Student: The target is calmodulin, with this sequence: MADQLTEEQIAEFKEAFSLFDKDGDGTITTKELGTVMRSLGQNPTEAELNDMINEVDADGNGTIDFPEFLTMMARKMKDTDSEEEIIEAFKVFDKDGNGFISAAELRHVMTNLGEKLTDDECDEMIREADIDGDGQINYEEFVKMMLSK

The starting minibinder is: SRRRSAAMLIGAIGFVQFFLIAYEAAQAKLRRGERISDEEMLGIHLLFMRFLRRVRRFAREYDDPDGLAMLLRIQRRQRAKYREVVREFKAQ

Backbone model:
């Protein structure tokens, strides 16, 4: 039940698989397996990847079809949102590397994304996220809050 | 809570900004007549999928219609860019 794939997940897996199915023959190579898994947000170790390859490529033909890939993903799928990945996302905002995000930095990013926020709107977003009340976002504490159970 | 909702919103924006940086680098290479490598396309796809997962998670876990509307506008604009670079990658 918990490892059942949704139609949406199947579609995401098909898109990733098709990126590397260059011949259009419905297969990818075992060498490409790690690349495809990383495109889906997985980060298998070499040992995990080898175990997966041995499990699926029992015939040693060097290729994996989509049904085999889908079955393997249903068994091995992991949550990839780690603290480190989230911290890396927040570093986009912290150009000075000081561990805080200012309203000016947020506004710059939002403009690049096509969202035209006023200074007041950016200040409001910062104020909503500002745990310490100092007018900036301490993203290490923020990440801990996001990951807390 | 409003602080957790705001945190999730800002985090999602960070992932999509990483996507935009990777997309712009790929587009610069394409304009020079260079190919996009498998690893470059991997990075672009990964960042875009992480953003999509964050938008879905935000929609499920928080009652913040203004934040969701913003994320959906960003999503629509960036999906167009993502589909463009996938087409170019497959055509090379």
């Amino acid at each position: 039940m918990a490892d059942q794939l949704t139609e949406e997940q199947i579609a995401e897996f098909k898109e990733a698989f098709s990126l590397f199915d260059k011949d259009g023959d419905g297969t990818i190579t075992t060498k490409e397996l790690g690349t495809v898994m990383r495109s889906l947000g997985q980060n298998p170790t070499e040992a995990e990847l080898n175990d997966m390859i041995n499990e699926v490529d029992a015939d040693g033909n060097g290729t994996i079809d989509f049904p085999e890939f889908l079955t393997m993903m249903a068994r091995k799928m992991k949550d990839t949102d780690s603290e480190e990945e989230i911290i890396e996302a927040f570093k986009v905002f912290d150009k000075d590397g000081n561990g805080f995000i200012s309203a000016a930095e947020l506004r710059h990013v939002m403009t690049n994304l096509g969202e035209k926020l006023t200074d007041d709107e950016c200040d409001e977003m910062i104020r909503e996220a500002d745990i310490d009340g100092d007018g900036q976002i301490n993203y290490e504490e923020f990440v801990k809050m996001m990951l807390s159970k | 809570s409003r602080r957790r909702s705001a945190a999730m919103l800002i985090g999602a924006i960070g992932f999509v900004q990483f996507f935009l940086i990777a997309y712009e680098a790929a587009q610069a290479k394409l304009r020079r007549g260079e190919r996009i490598s498998d690893e470059e396309m991997l990075g672009i796809h990964l960042l875009f999928m992480r953003f999509l997962r964050r938008v879905r998670r935000f929609a499920r876990e928080y009652d913040d219609p203004d934040g969701l509307a913003m994320l959906l506008r960003i999503q629509r604009r960036q999906r167009a860019k993502y589909r463009e670079v996938v087409r170019e990658f497959k055509a090379q």

All structures and binding effects here come from computed models of the complex, not from measurements.

What does Arg53→Glu/Arg57→Lys do to the binder?

Tutor: It is predicted to be harmless. Arg53 only grazes the target, whereas Glu53 hydrogen-bonds to target Gln9 and touches Met77. Lys57 loses the salt bridge to target Asp81, so gains and losses may cancel. The start remains the parent, the best design so far, on which each candidate is built.

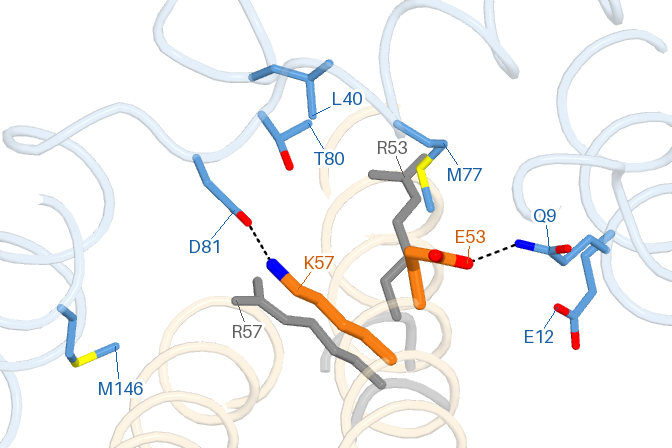
Arg53→Glu/Arg57→Lys, with old side chains gray, new ones orange, and target residues including Gln9, Met77 and Asp81 blue. These views use one predicted model apiece and draw its polar contacts as dashes; the text counts only contacts that most of the models share.

Student: What about Arg2→Val/Arg53→Trp?

Tutor: The prediction is again harmless, and the parent stays. Val2 still touches target Glu128 but cannot form arginine's salt bridge, while Trp53 rests against target Met77.

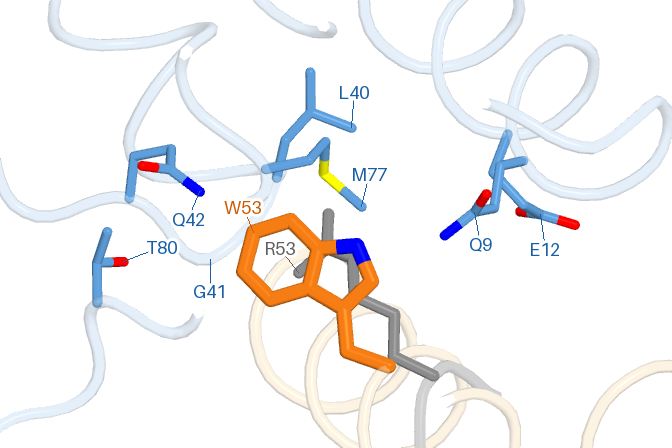
Arg53→Trp near target Glu12, Leu40 and Met77.

Student: And Gly14→Met/Asp38→Pro?

Tutor: Predicted to be neutral, this pair is not kept. Met14 reaches target Phe90 and Phe93, but binder Ile10 and Ile13 lose contact with Phe93. Pro38 gives up aspartate's packing with target Phe20 and its salt bridge to Lys22.

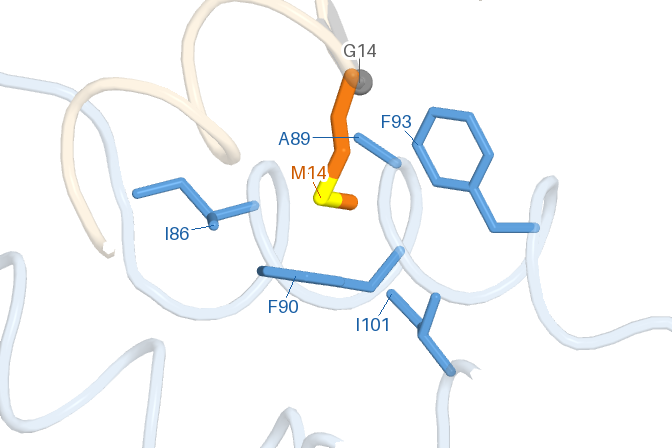
Gly14→Met beside target Phe90 and Phe93.

Student: How does Arg73→Glu fare?

Tutor: It is predicted to be harmful. Arg73 pairs with target Glu115, and reversing its charge plausibly turns attraction into repulsion. The model cannot place this candidate reliably, so its new contacts are unknown.

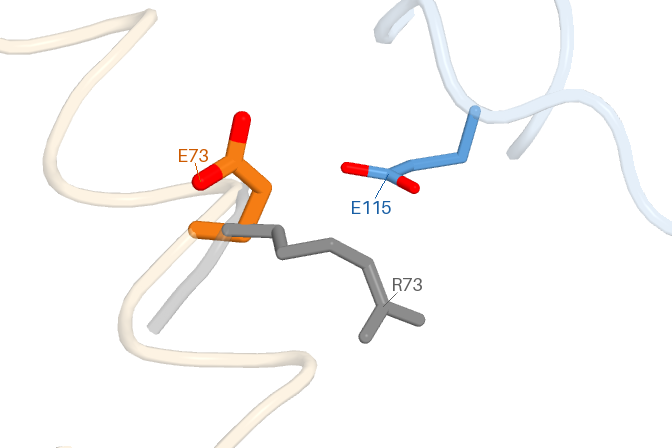
Arg73→Glu with target Glu115.

Student: What happens with Ser5→Arg/Phe15→His?

Tutor: This candidate is predicted to be very helpful and becomes the parent. Ser5 has no lasting contact, whereas Arg5 forms a salt bridge with target Glu128. His15 keeps phenylalanine's contact with target Ala89 and adds Glu85. A positive charge and a polar ring both seem suited to these acidic surroundings, but neither mutation can be credited alone.

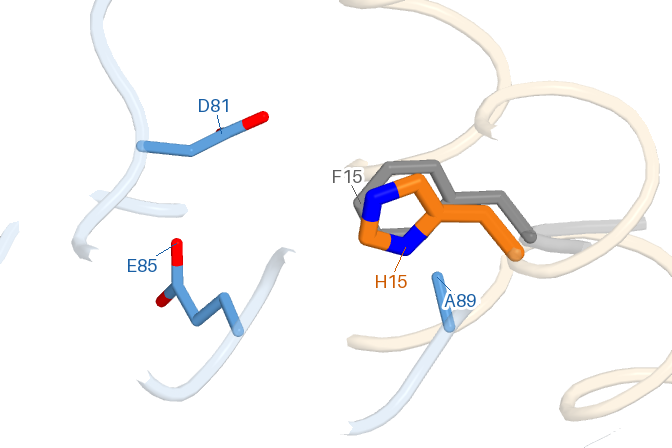
Phe15→His near target Asp81, Glu85 and Ala89.

Student: And Arg53→Pro?

Tutor: The predicted effect is harmful. In this parent, Arg53 forms salt bridges with target Asp81 and Glu85 and hydrogen-bonds to the backbone of Gly41. Proline trades these for contact with target Met77 and may also strain the binder's second helix. The earlier replacements probably cost less because Arg53 is hardly engaged in the starting design.

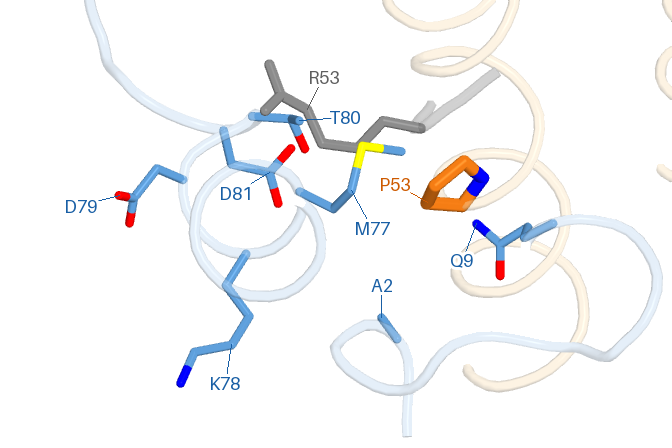
Arg53→Pro near target Met77 and Asp81.

Student: What does Ile13→Leu do?

Tutor: It is predicted to be harmless, and Ile13 stays. Leucine keeps the contact with target Met110 but loses Phe93, suggesting that this hydrophobic site tolerates some change of shape.

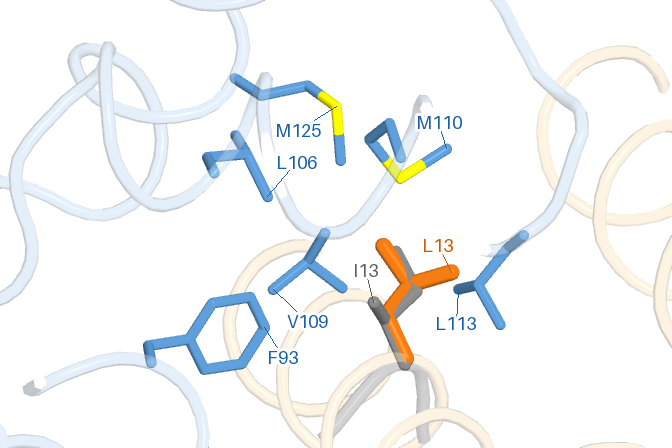
Ile13→Leu among target Phe93, Val109 and Met110.

Student: How about Met49→His/Val86→Ala?

Tutor: The pair comes out neutral in the prediction and is not adopted. His49 still touches target Glu12, and exchanges methionine's contacts with Ser39 and Leu40 for a hydrogen bond to Glu15. Val86 only brushes target Leu19, so alanine has little to lose.

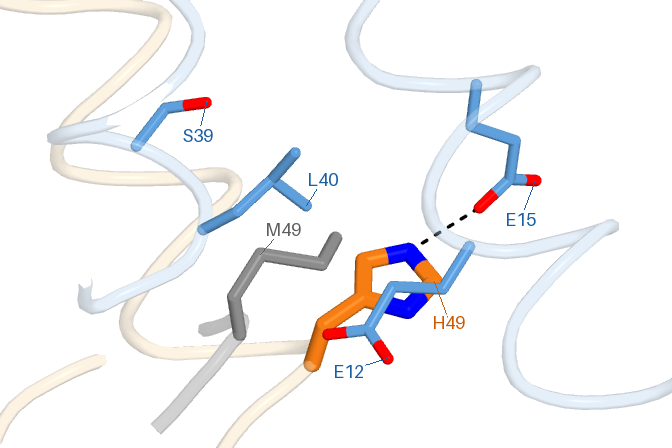
Met49→His with target Glu12, Glu15, Ser39 and Leu40.

Student: And His15→Arg/Arg53→Ile?

Tutor: Together they are predicted to be harmful. Arg15 gains a salt bridge to target Glu85 but no longer lies against Ala89. Ile53, like proline, swaps arginine's polar network for contact with target Met77. That resemblance points to position 53, though the two effects are not separated.

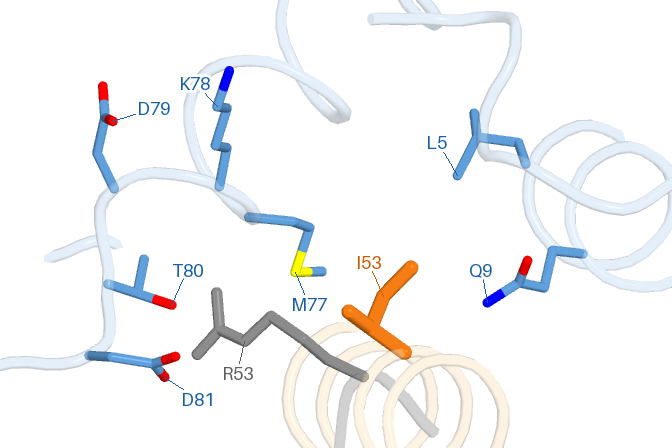
Arg53→Ile near target Met77, Thr80 and Asp81.

Student: What comes of Arg83→Glu?

Tutor: This reversal is predicted to be harmless, and the parent is unchanged. The salt bridge to target Glu15 disappears, as does the one from binder Arg79, so those pairings appear dispensable.

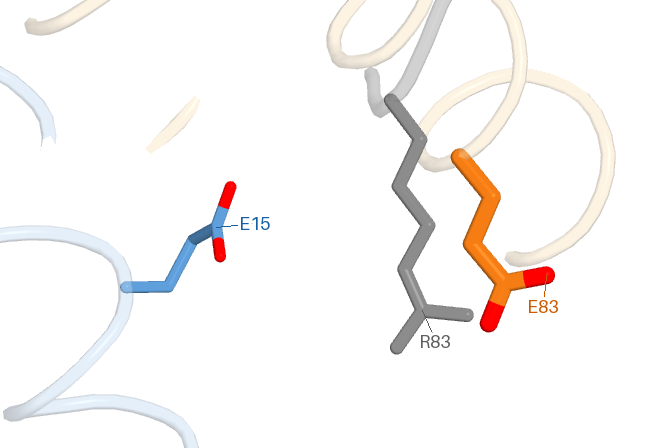
Arg83→Glu with target Glu15.

Student: What about Val16→Ala/Phe18→Gln?

Tutor: The prediction is helpful, and both mutations pass into the new parent. Ala16 keeps valine's contact with target Leu113. Gln18 touches target Glu88, as phenylalanine does, and also Val92. A polar amide may suit the glutamate's surroundings better than an aromatic ring, but either mutation could be responsible.

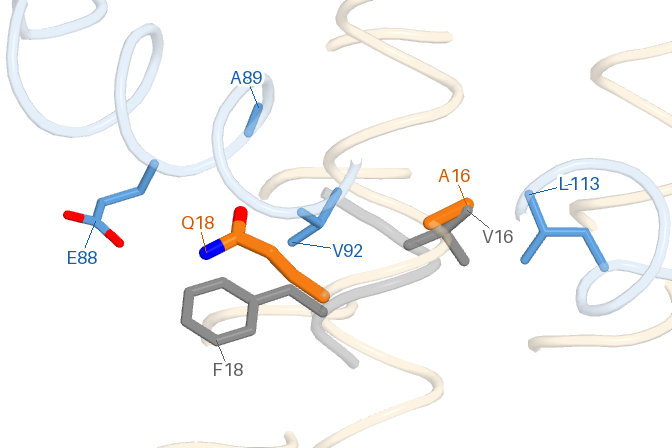
Val16→Ala/Phe18→Gln with target Glu88, Val92 and Leu113.

Student: And Gly11→Val/Leu46→Val?

Tutor: They are predicted to be harmless and are not carried forward. Both original residues only skim the target. Val11 meets target Phe90 and Met146, and Val46 meets Ser39, but losses elsewhere, including binder Arg53's salt bridge to target Asp81, may offset that.

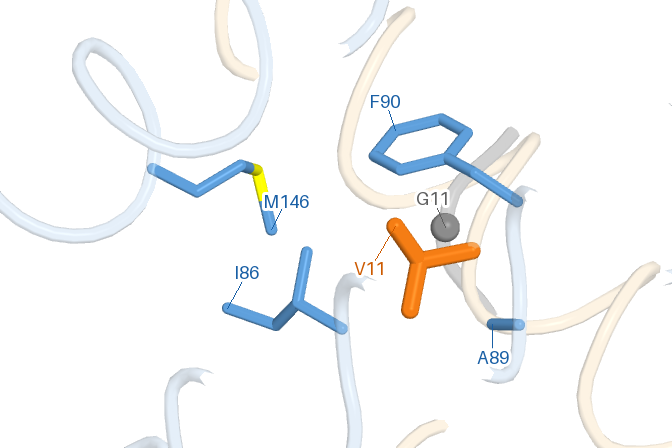
Gly11→Val beside target Ala89, Phe90 and Met146.

Student: How does Arg4→His/Arg54→Lys do?

Tutor: Its predicted effect is neutral, so the parent stands. His4 loses arginine's packing and backbone hydrogen bond with target Lys149, at the chain's end. Lys54 preserves the positive charge and the salt bridge to target Asp81.

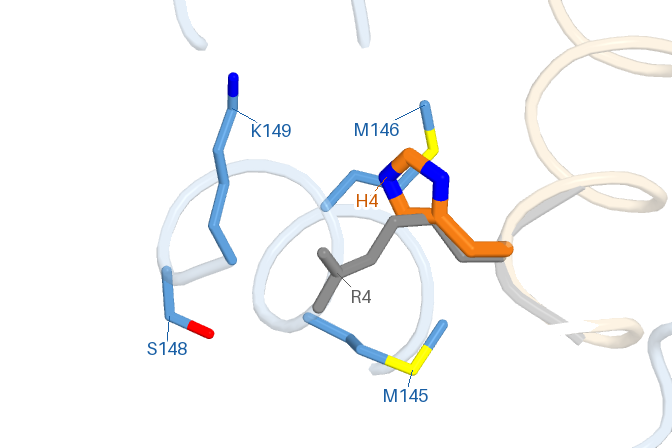
Arg4→His near target Met145, Ser148 and Lys149.

Student: What about Gly14→Met/Phe48→Tyr?

Tutor: This candidate is predicted to be harmful. Where glycine makes only faint contact, Met14 presses against target Ala89, Phe90 and Phe93, while binder Ile10 and Ile13 again lose Phe93. Position 48 goes from no stable contact to grazing target Glu8 and Glu12.

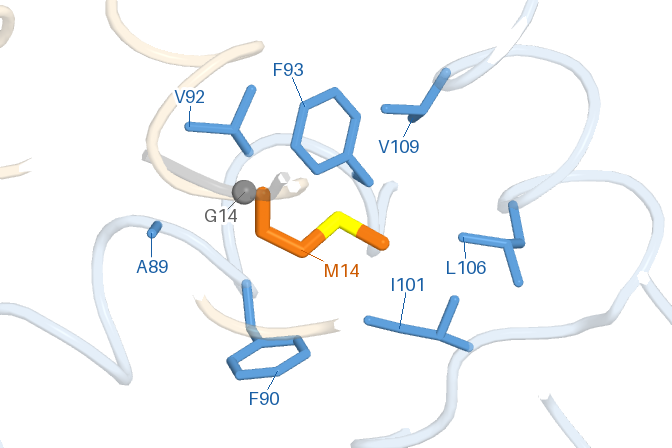
Gly14→Met among target Ala89, Phe90 and Phe93.

Student: And Gly14→Met alone?

Tutor: It too is predicted to be harmful, so the setback does not require Tyr48. Met14 contacts target Phe90, Phe93 and Ile101, apparently displacing binder Ile10 and Ile13 from Phe93. The same losses occur in the neutral candidate with Asp38→Pro, however, so the cost seems to depend on the rest of the binder.

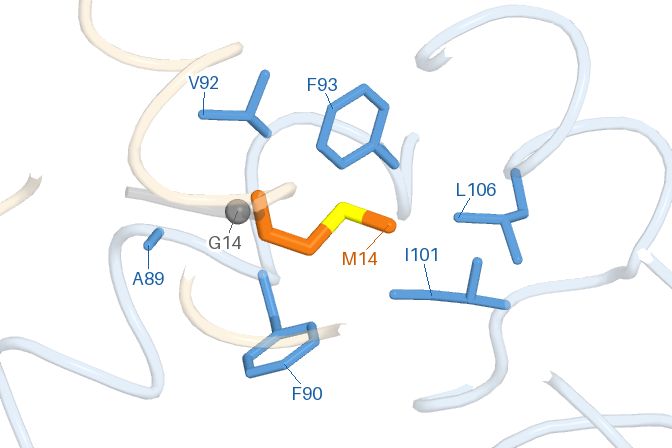
Gly14→Met with target Phe90, Phe93 and Ile101.

Student: What does Ile10→Tyr do?

Tutor: The model predicts a harmless change, and Ile10 stays. Tyrosine keeps the contacts with target Phe90, Phe93, Met125 and Phe142, adds Leu106, Ala129 and Ile137, and hydrogen-bonds to the backbone of Met125. The contacts do not explain why no gain follows.

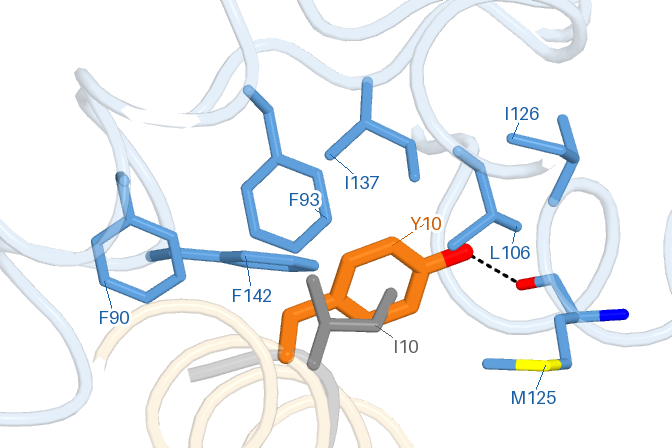
Ile10→Tyr among target Phe90, Phe93, Met125 and Phe142.

Student: And Leu42→Ala?

Tutor: It is predicted to be very helpful and is kept. Leucine rests on target Thr35, whereas alanine sits against Phe20 and Ser39. Nearby, binder Asp38 gains contact with target Phe20, and binder Glu39 gains a hydrogen bond to target Thr35 and a salt bridge to Arg38. The smaller side chain may let the second helix settle more snugly, outweighing binder Arg53's lost salt bridges to target Asp81 and Glu85.

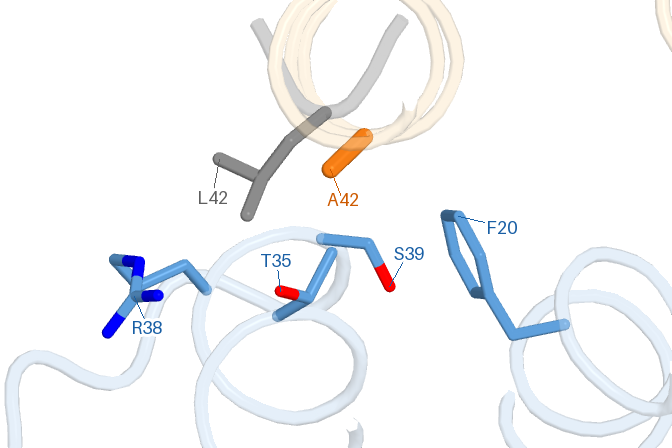
Leu42→Ala with target Phe20, Thr35, Arg38 and Ser39.

Student: Which design is best overall?

Tutor: The one carrying Ser5→Arg/Phe15→His/Val16→Ala/Phe18→Gln/Leu42→Ala. It is predicted to be far better than the start, with a confidently modelled interface. Its sequence is: SRRRRAAMLIGAIGHAQQFLIAYEAAQAKLRRGERISDEEMAGIHLLFMRFLRRVRRFAREYDDPDGLAMLLRIQRRQRAKYREVVREFKAQ

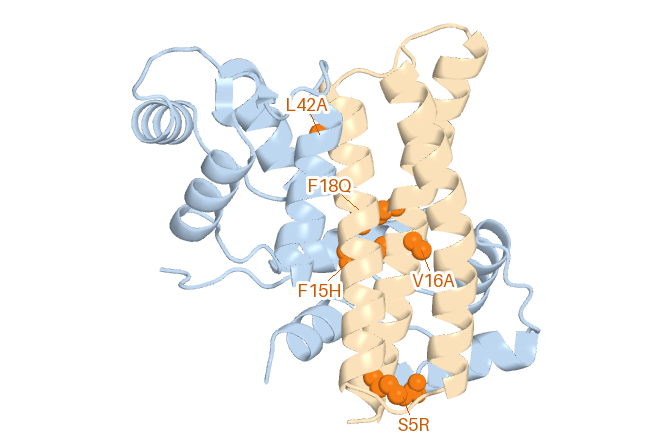
The whole final complex, with the target pale blue, the binder pale orange and side chains that differ from the start as orange spheres.

Student: So what does calmodulin want from a binder?

Tutor: The predictions favor a hydrophobic face bordered by polar and mostly positive side chains. On the binder's first helix, Ala7, Met8, Leu9, Ile10 and Ile13 meet the target's phenylalanines and methionines, with tyrosine tolerated at 10 and leucine at 13. Around them, Arg5 with His15, and Ala16 with Gln18, are favored as pairs.

On the second helix, small alanine is preferred to leucine at 42, while His45, Leu46 and Met49 cover the patch around target Leu19, Ser39 and Leu40. Binder Arg50, Arg53 and Arg56 pair with target glutamates, and binder Asp38 and Glu39 with target Lys22 and Arg38. On the third helix, Arg73 and Arg77 hold target Glu115.

The predictions argue against a negative charge at binder position 73, proline or probably isoleucine in place of an engaged Arg53, and bulky methionine at 14. Extra contacts alone promise no gain, so judge each side chain also by what it lets its neighbors reach.